The starting design was a 125-residue nanobody set against a largely helical surface of a YciI-like protein from Neobacillus.

Target sequence: MEQLYFLETAIPKKENWLQNMTEEEKAVMAQHFAYVNQLFSEGKIFFSGACTDGAMGIIIYQAESYESAFEMFQNDPLVKSGITNTDLHPFKAGHMQ

Starting nanobody: QVQLVESGGGVVQPGRSLRLSCAASGSISSIVDMGWYRQAPGKQRELVASILISLGVTNYADSVKGRFTISRDNSKNTMYLQMNSLKPEDTAVYYCYADVGVRVSPDSWTIKKYWGQGTQVTVSS

Computed backbone of the complex, before any changes:
């Protein structure tokens, strides 16, 4: 069965947010990184990263269905917290090295 | 438990440079960000520079932008503050800090902040 890909985006709600996170927001980010590390070790994440200018962070999930990817998305501590604007989109890679 | 060991402070003339070091040890895998605060006599402790460990995003107080550079050596778990074009108003005790993510329950995390002991920087004629 082929893997499908789904893009989670996370866009800051505030200017210079990564430079000015509160302690509560940092705690959410710590929880988020632990969640992402766990999913990556389980083969559920193809790629994750962030724009170094702070424009957005992304996760590309590997999943068999939209429903499976949405479950992982809604369980992301970053998504649950609402500290960023998050969304989930079907994704297809055009070119990769 | 995180331990922070600072070095590199001293007395210098205006216009000169210093490089501060902060070596981190212990449970360092959960560090979210590190950086430097400073405190001059009679003033509140203020953030000077920080670096987000996972992404390398840096932040600087306006008073030091363009003069100070924070950097990190991942192989030695050491953070540096390069301080160029030092001014008398940079005189302060400089404190290294680390914000560490700590799991307090299966679904709840908090931040615990760790501090170094401080190193004196004095800029005077």
């Amino acid at each position: 069965m082929e893997q499908l890909y789904f893009l989670e985006t996370a866009i800051p709600k505030k200017e210079n947010w990564l430079q000015n996170m509160t302690e509560e927001e940092k705690a959410v980010m710590a929880q988020h990184f632990a969640y992402v590390n766990q999913l990556f070790s389980e083969g559920k994440i193809f790629f994750s990263g962030a724009c170094t200018d702070g424009a957005m962070g992304i996760i590309i999930y590997q999943a068999e269905s939209y429903e499976s990817a949405f479950e992982m998305f809604q369980n992301d501590p970053l998504v649950k917290s609402g500290i960023t604007n998050t969304d989930l989109h079907p994704f297809k890679a055009g070119h990769m090295q | 438990q995180v331990q922070l060991v600072e070095s590199g402070g001293g007395v210098v003339q205006p216009g000169r440079s210093l490089r501060l070091s902060c070596a981190a040890s212990g449970s360092i895998s959960s560090i979210v960000d590190m950086g430097w605060y400073r405190q001059a006599p009679g003033k509140q402790r203020e953030l000077v520079a920080s670096i987000l460990i996972s992404l390398g995003v840096t932040n600087y107080a306006d008073s030091v932008k363009g003069r100070f550079t924070i950097s990190r050596d991942n192989s030695k778990n050491t953070m540096y503050l390069q301080m160029n074009s030092l001014k008398p108003e940079d005189t302060a005790v400089y404190y290294c800090y680390a914000d560490v993510g700590v799991r307090v329950s299966p679904d709840s995390w908090t931040i615990k902040k760790y501090w170094g002991q401080g190193t004196q920087v004095t800029v005077s004629s």

Numbering runs sequentially along each chain, without an antibody scheme. In CDR1, the binder's V32 lay against target K26 and A30, while D33 and CDR3's D99 formed salt bridges to K26, with the like-charged binder K113 nearby. In CDR2, L52 met target L18 and M21, S54 met F33, L55 reached the strand residue A50, V57 touched L18 and Q19, and N59 touched Q19. In CDR3, W109 covered target A30, Q31 and A34, and I111 rested on E23, K26 and A27. All structures and outcomes here were computed from models of the interface, not measured.

The first candidate, with the binder substitutions L52R+L55Y+G101A+K113H, was predicted to bind far worse than this baseline. It could not be docked reliably, leaving no new contacts to read. Putting a charged arginine beside the target's nonpolar L18 and M21 was one plausible cause.

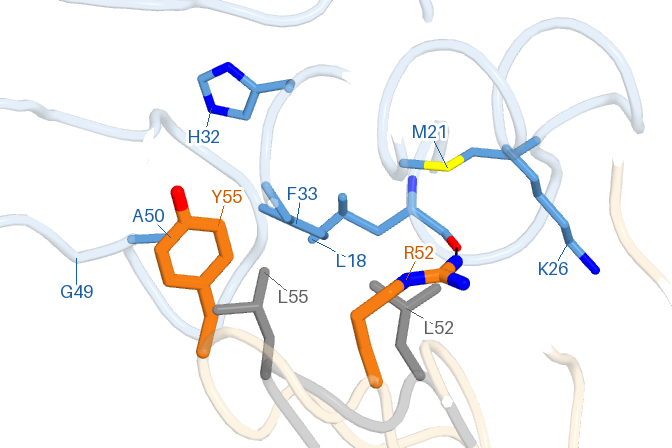
L55Y and L52R near target L18, M21, F33 and A50, with old side chains gray, new ones orange and target residues blue. Each close-up shows one of several predicted models, with close polar atoms joined by dashes; some don't hold up in repeat predictions, and the text doesn't count them.

N59T+W109Q was inferior by the score. Threonine preserved the contact with target Q19, but glutamine held only Q31, giving up A30 and A34. Those alanines probably suit a broad ring better than a slender polar chain.

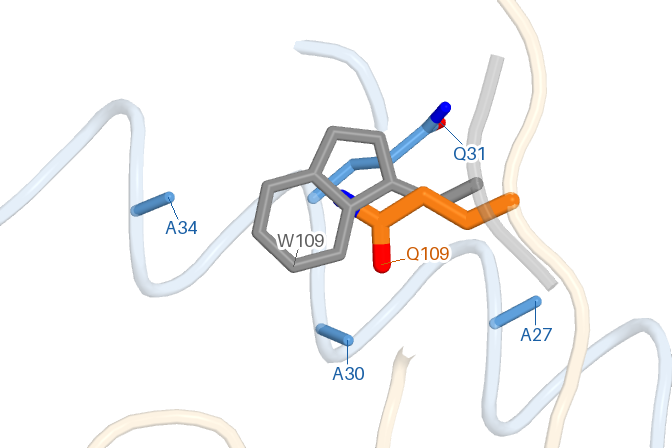
W109Q beside target A30, Q31 and A34.

L52K+L55Q brought a large predicted loss. The model found no convincing placement, perhaps because the leucines facing target L18, M21 and A50 had both become polar.

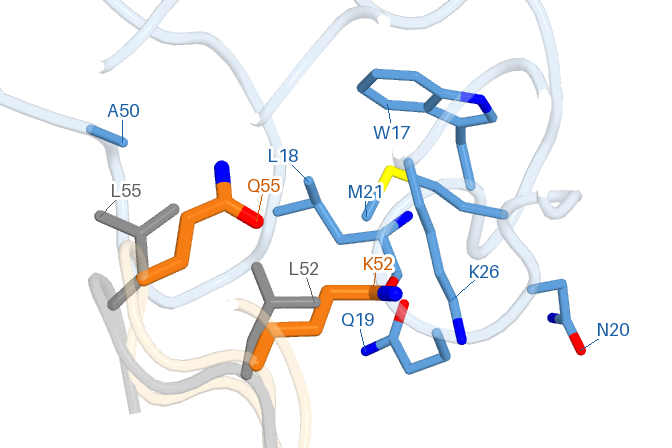
L55Q and L52K, laid onto the earlier pose, near target L18, M21 and A50.

L55I+I111L was predicted to bind better and became the baseline. I55 still met target A50, while L111 kept E23 and K26 but released A27. Both substitutions changed branching while remaining nonpolar, and the contacts did not explain the gain.

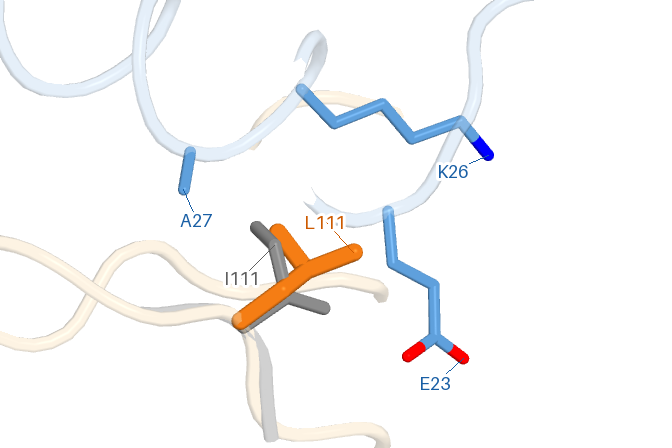
I111L beside target E23, K26 and A27.

L52N+T110S was computed to be strongly unfavorable, and its pose was uncertain. T110 had only grazed target A27, so suspicion fell on the polar replacement of L52 opposite L18 and M21, though it was not tested alone.

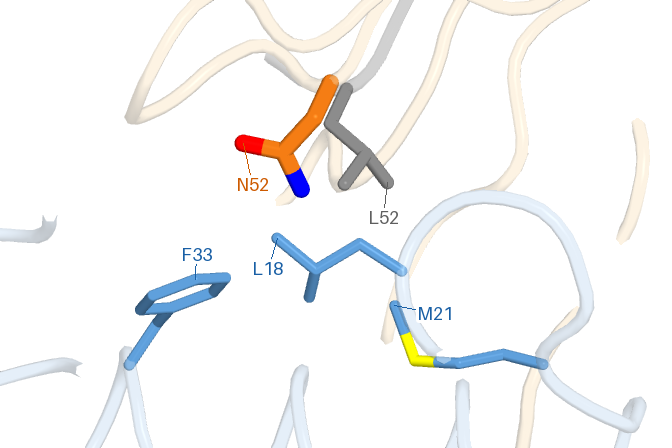
L52N near target L18, M21 and F33.

I31L+V57M gave a predicted gain and was carried forward. Position 31 had no consistent target contact either way. The longer methionine retained target L18 and Q19 and reached D53 in a loop, which may have helped. Meanwhile, binder I55 shifted from A50 to T52, L52 lost M21, and K113 sat close to K26.

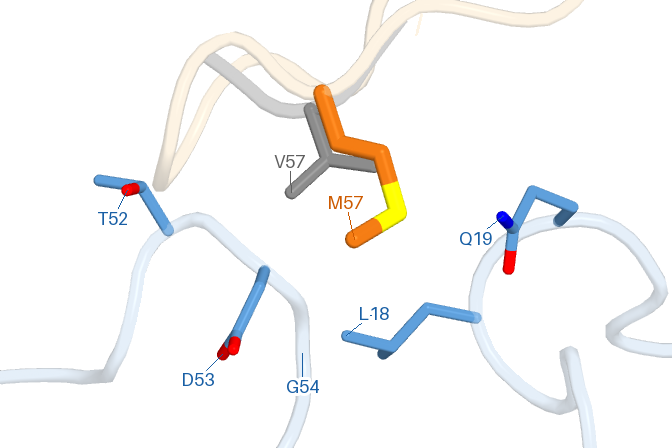
V57M among target L18, Q19 and D53.

T110Q+L111T was far inferior by the score. Position 110 stayed peripheral. T111 kept target K26 and hydrogen-bonded to the A27 backbone but lost E23, and binder D33 packed less closely with K26. The new bond apparently did not replace leucine's nonpolar coverage.

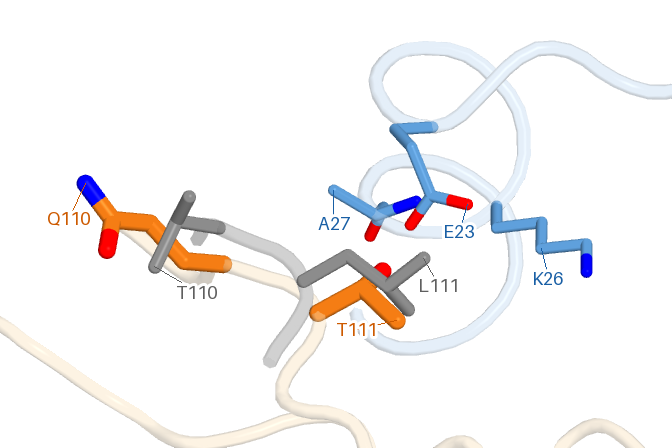
L111T and T110Q beside target E23, K26 and A27.

S54G+T110S was predicted to be harmful. Position 110 still just skimmed target A27, whereas glycine gave up the contact with F33, suggesting that a side chain at 54 was useful.

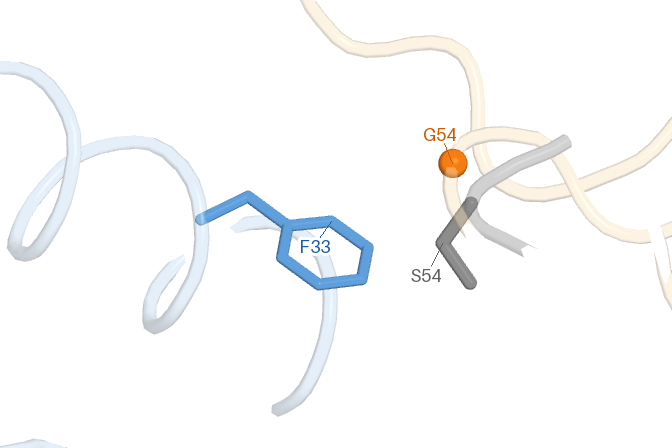
S54G opposite target F33.

I53L+I55L+W109Y+L111I was predicted to bind much worse. Position 53 remained uninvolved, and L55 traded target T52 for L18 and A50. Tyrosine lost A34, and I111 exchanged E23 for A27. Binder M57 moved from Q19 toward T52 and G54, and D107 gained a backbone hydrogen bond to Q31. Reduced helix coverage may have outweighed these additions.

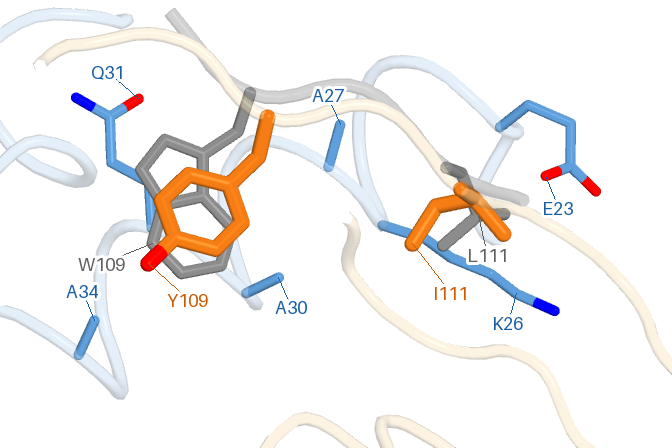
W109Y and L111I along target E23, K26, A27, A30, Q31 and A34.

S54R+D99G+T110L+L111V produced a large predicted loss. Arginine kept target F33 and hydrogen-bonded to N37, L110 stayed marginal, and V111 swapped E23 for A27. Glycine removed a salt bridge to K26, a likely cost despite a new one between binder K113 and target E23.

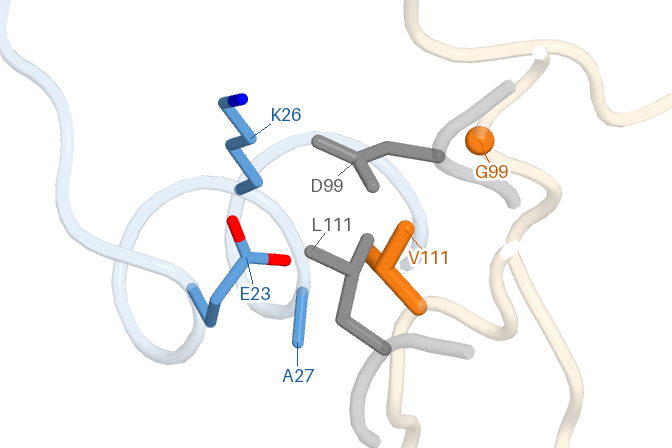
L111V and D99G near target E23, K26 and A27.

S30A+L52W+S54T+D107E was computed to be very unfavorable. W52 added target M21 to its L18 contact, T54 kept F33, and positions 30 and 107 remained at the fringe. Binder M57 lost D53, and I55 moved from T52 to A50. Tryptophan may have crowded CDR2, but the contacts gave no clear explanation.

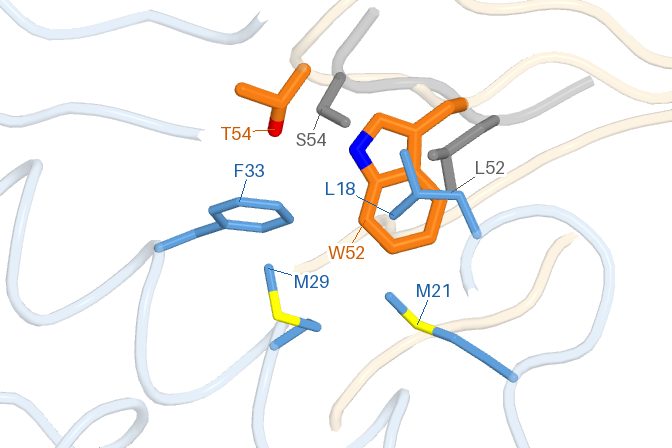
L52W and S54T beside target L18, M21, M29 and F33.

N59D+D99N was predicted to be very harmful and yielded no trustworthy pose. Asparagine resembles aspartate in shape but lacks the charge that paired with target K26. That could explain the result, although the new acid at 59, previously next to Q19, might also have contributed.

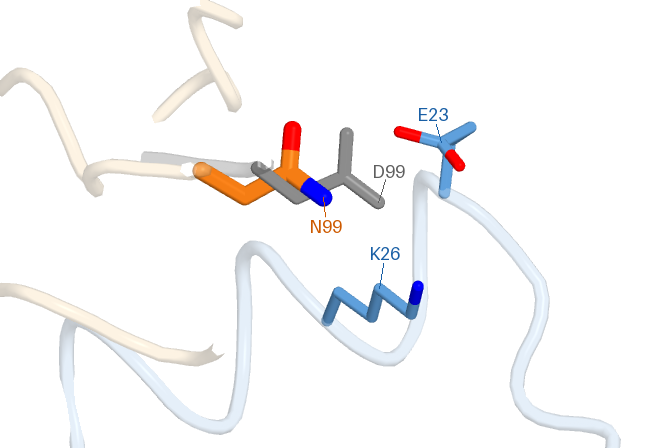
D99N near target E23 and K26.

S30G+S54W+V104N+P106G was superior by the score and became the baseline. Where serine had touched only target F33, tryptophan spanned L18, M21, M29 and F33, a hydrophobic patch well suited to an indole ring. Binder I55 returned from T52 to A50, and K113 moved away from K26. G30 merely brushed the target and positions 104 and 106 made no regular contact, so W54 was the likeliest contributor, though effects on loop shape could not be excluded.

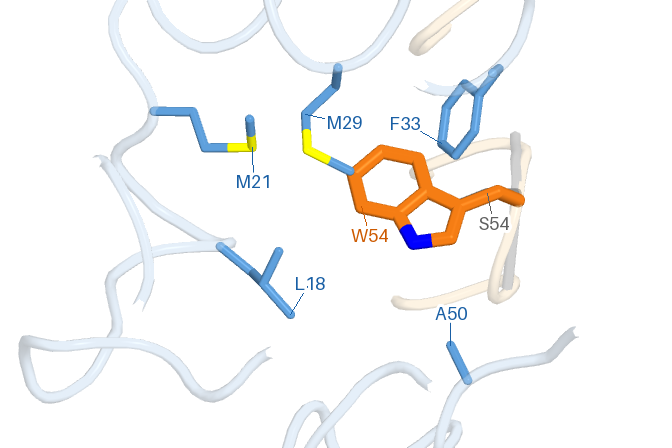
S54W among target L18, M21, M29 and F33.

V32D+W54I was predicted to bind far worse, and the complex could not be modelled with confidence. It put a charge where valine had met target K26 and A30, and shrank the side chain covering the hydrophobic patch. Either could have been responsible.

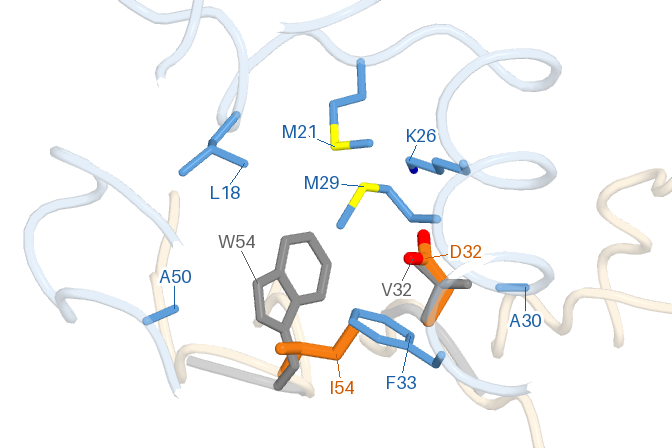
W54I and V32D, laid onto the earlier pose, near target L18, M21, K26, M29, A30 and F33.

I55V+W109Y came out as a predicted loss. The shorter valine only glanced against target A50 and nearby residues, while tyrosine held Q31 and A34 but missed A30. Both replacements seemed too small.

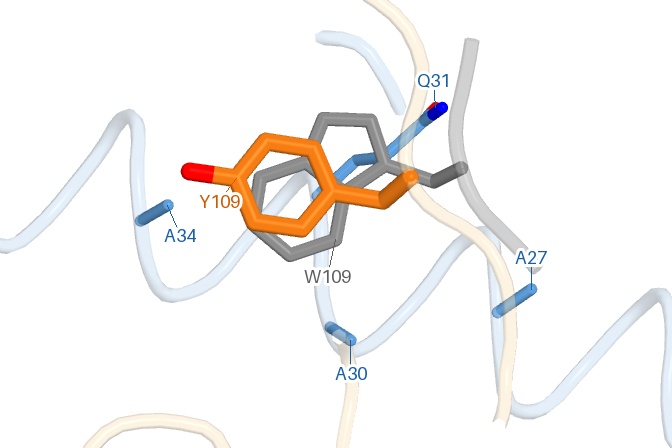
W109Y beside target A30, Q31 and A34.

W109N+L111E was markedly inferior by the score. Asparagine lost hold of the helix, and glutamate touched A27 instead of pairing with target K26. Binder K113 gained a salt bridge to E23, but D99 also approached that acid, a probable repulsion on top of the lost packing.

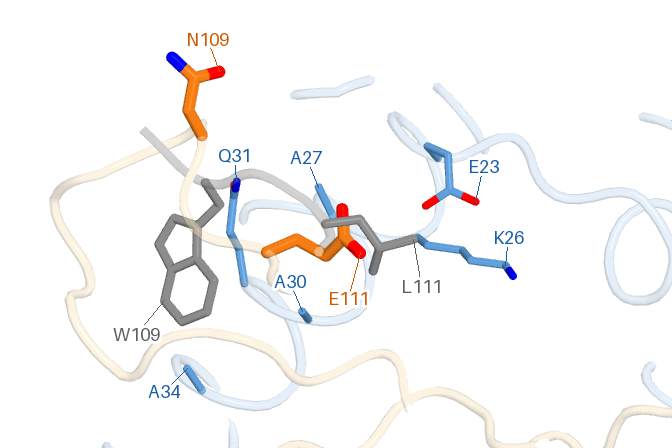
W109N and L111E along target E23, K26, A27, A30, Q31 and A34.

D33Q+W109T was computed to be highly unfavorable. Glutamine reduced the salt bridge with target K26 to a hydrogen bond. Threonine hydrogen-bonded to Q31 but uncovered A30 and A34. Neutral polar contacts appeared to be poor substitutes for charge and aromatic surface.

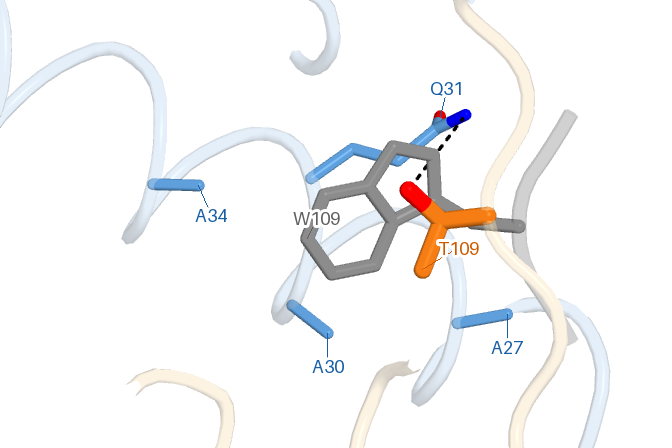
W109T beside target A30, Q31 and A34.

The best design overall carried S30G+I31L+S54W+L55I+V57M+V104N+P106G+I111L. It had a confidently modelled interface and was predicted to bind far better than the start.

Final nanobody: QVQLVESGGGVVQPGRSLRLSCAASGSISGLVDMGWYRQAPGKQRELVASILIWIGMTNYADSVKGRFTISRDNSKNTMYLQMNSLKPEDTAVYYCYADVGVRNSGDSWTLKKYWGQGTQVTVSS

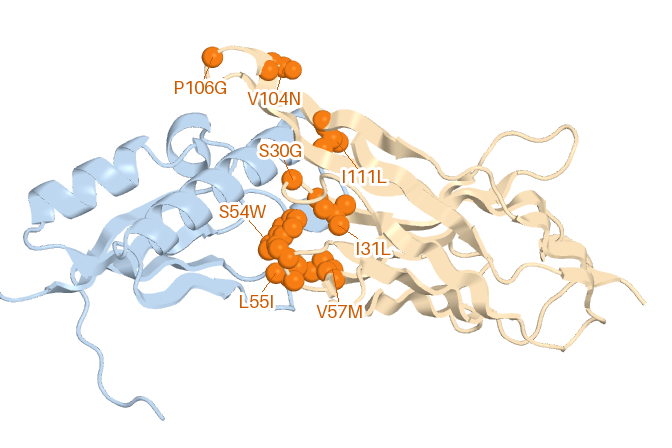
The final complex, with the target pale blue, the binder pale orange and side chains that differ from the start as orange spheres.

For this target, the predictions favor nonpolar coverage on either side of a charged anchor. In the binder's CDR2, that means tryptophan at 54 for target L18, M21, M29 and F33, leucine at 52 for L18, isoleucine at 55 for A50, and methionine at 57 reaching from L18 and Q19 to D53. Along the helix, they favor binder V32 against K26 and A30, W109 across A30, Q31 and A34, and L111 against E23 and K26. The anchor is target K26, held by the binder's aspartates at 33 and 99.

Because substitutions always came in groups, each preference remains an inference. The predictions argue against polar or charged residues at binder positions 32, 52 and 111, smaller side chains in place of either tryptophan, neutralizing either aspartate, and trading broad packing for an isolated hydrogen bond.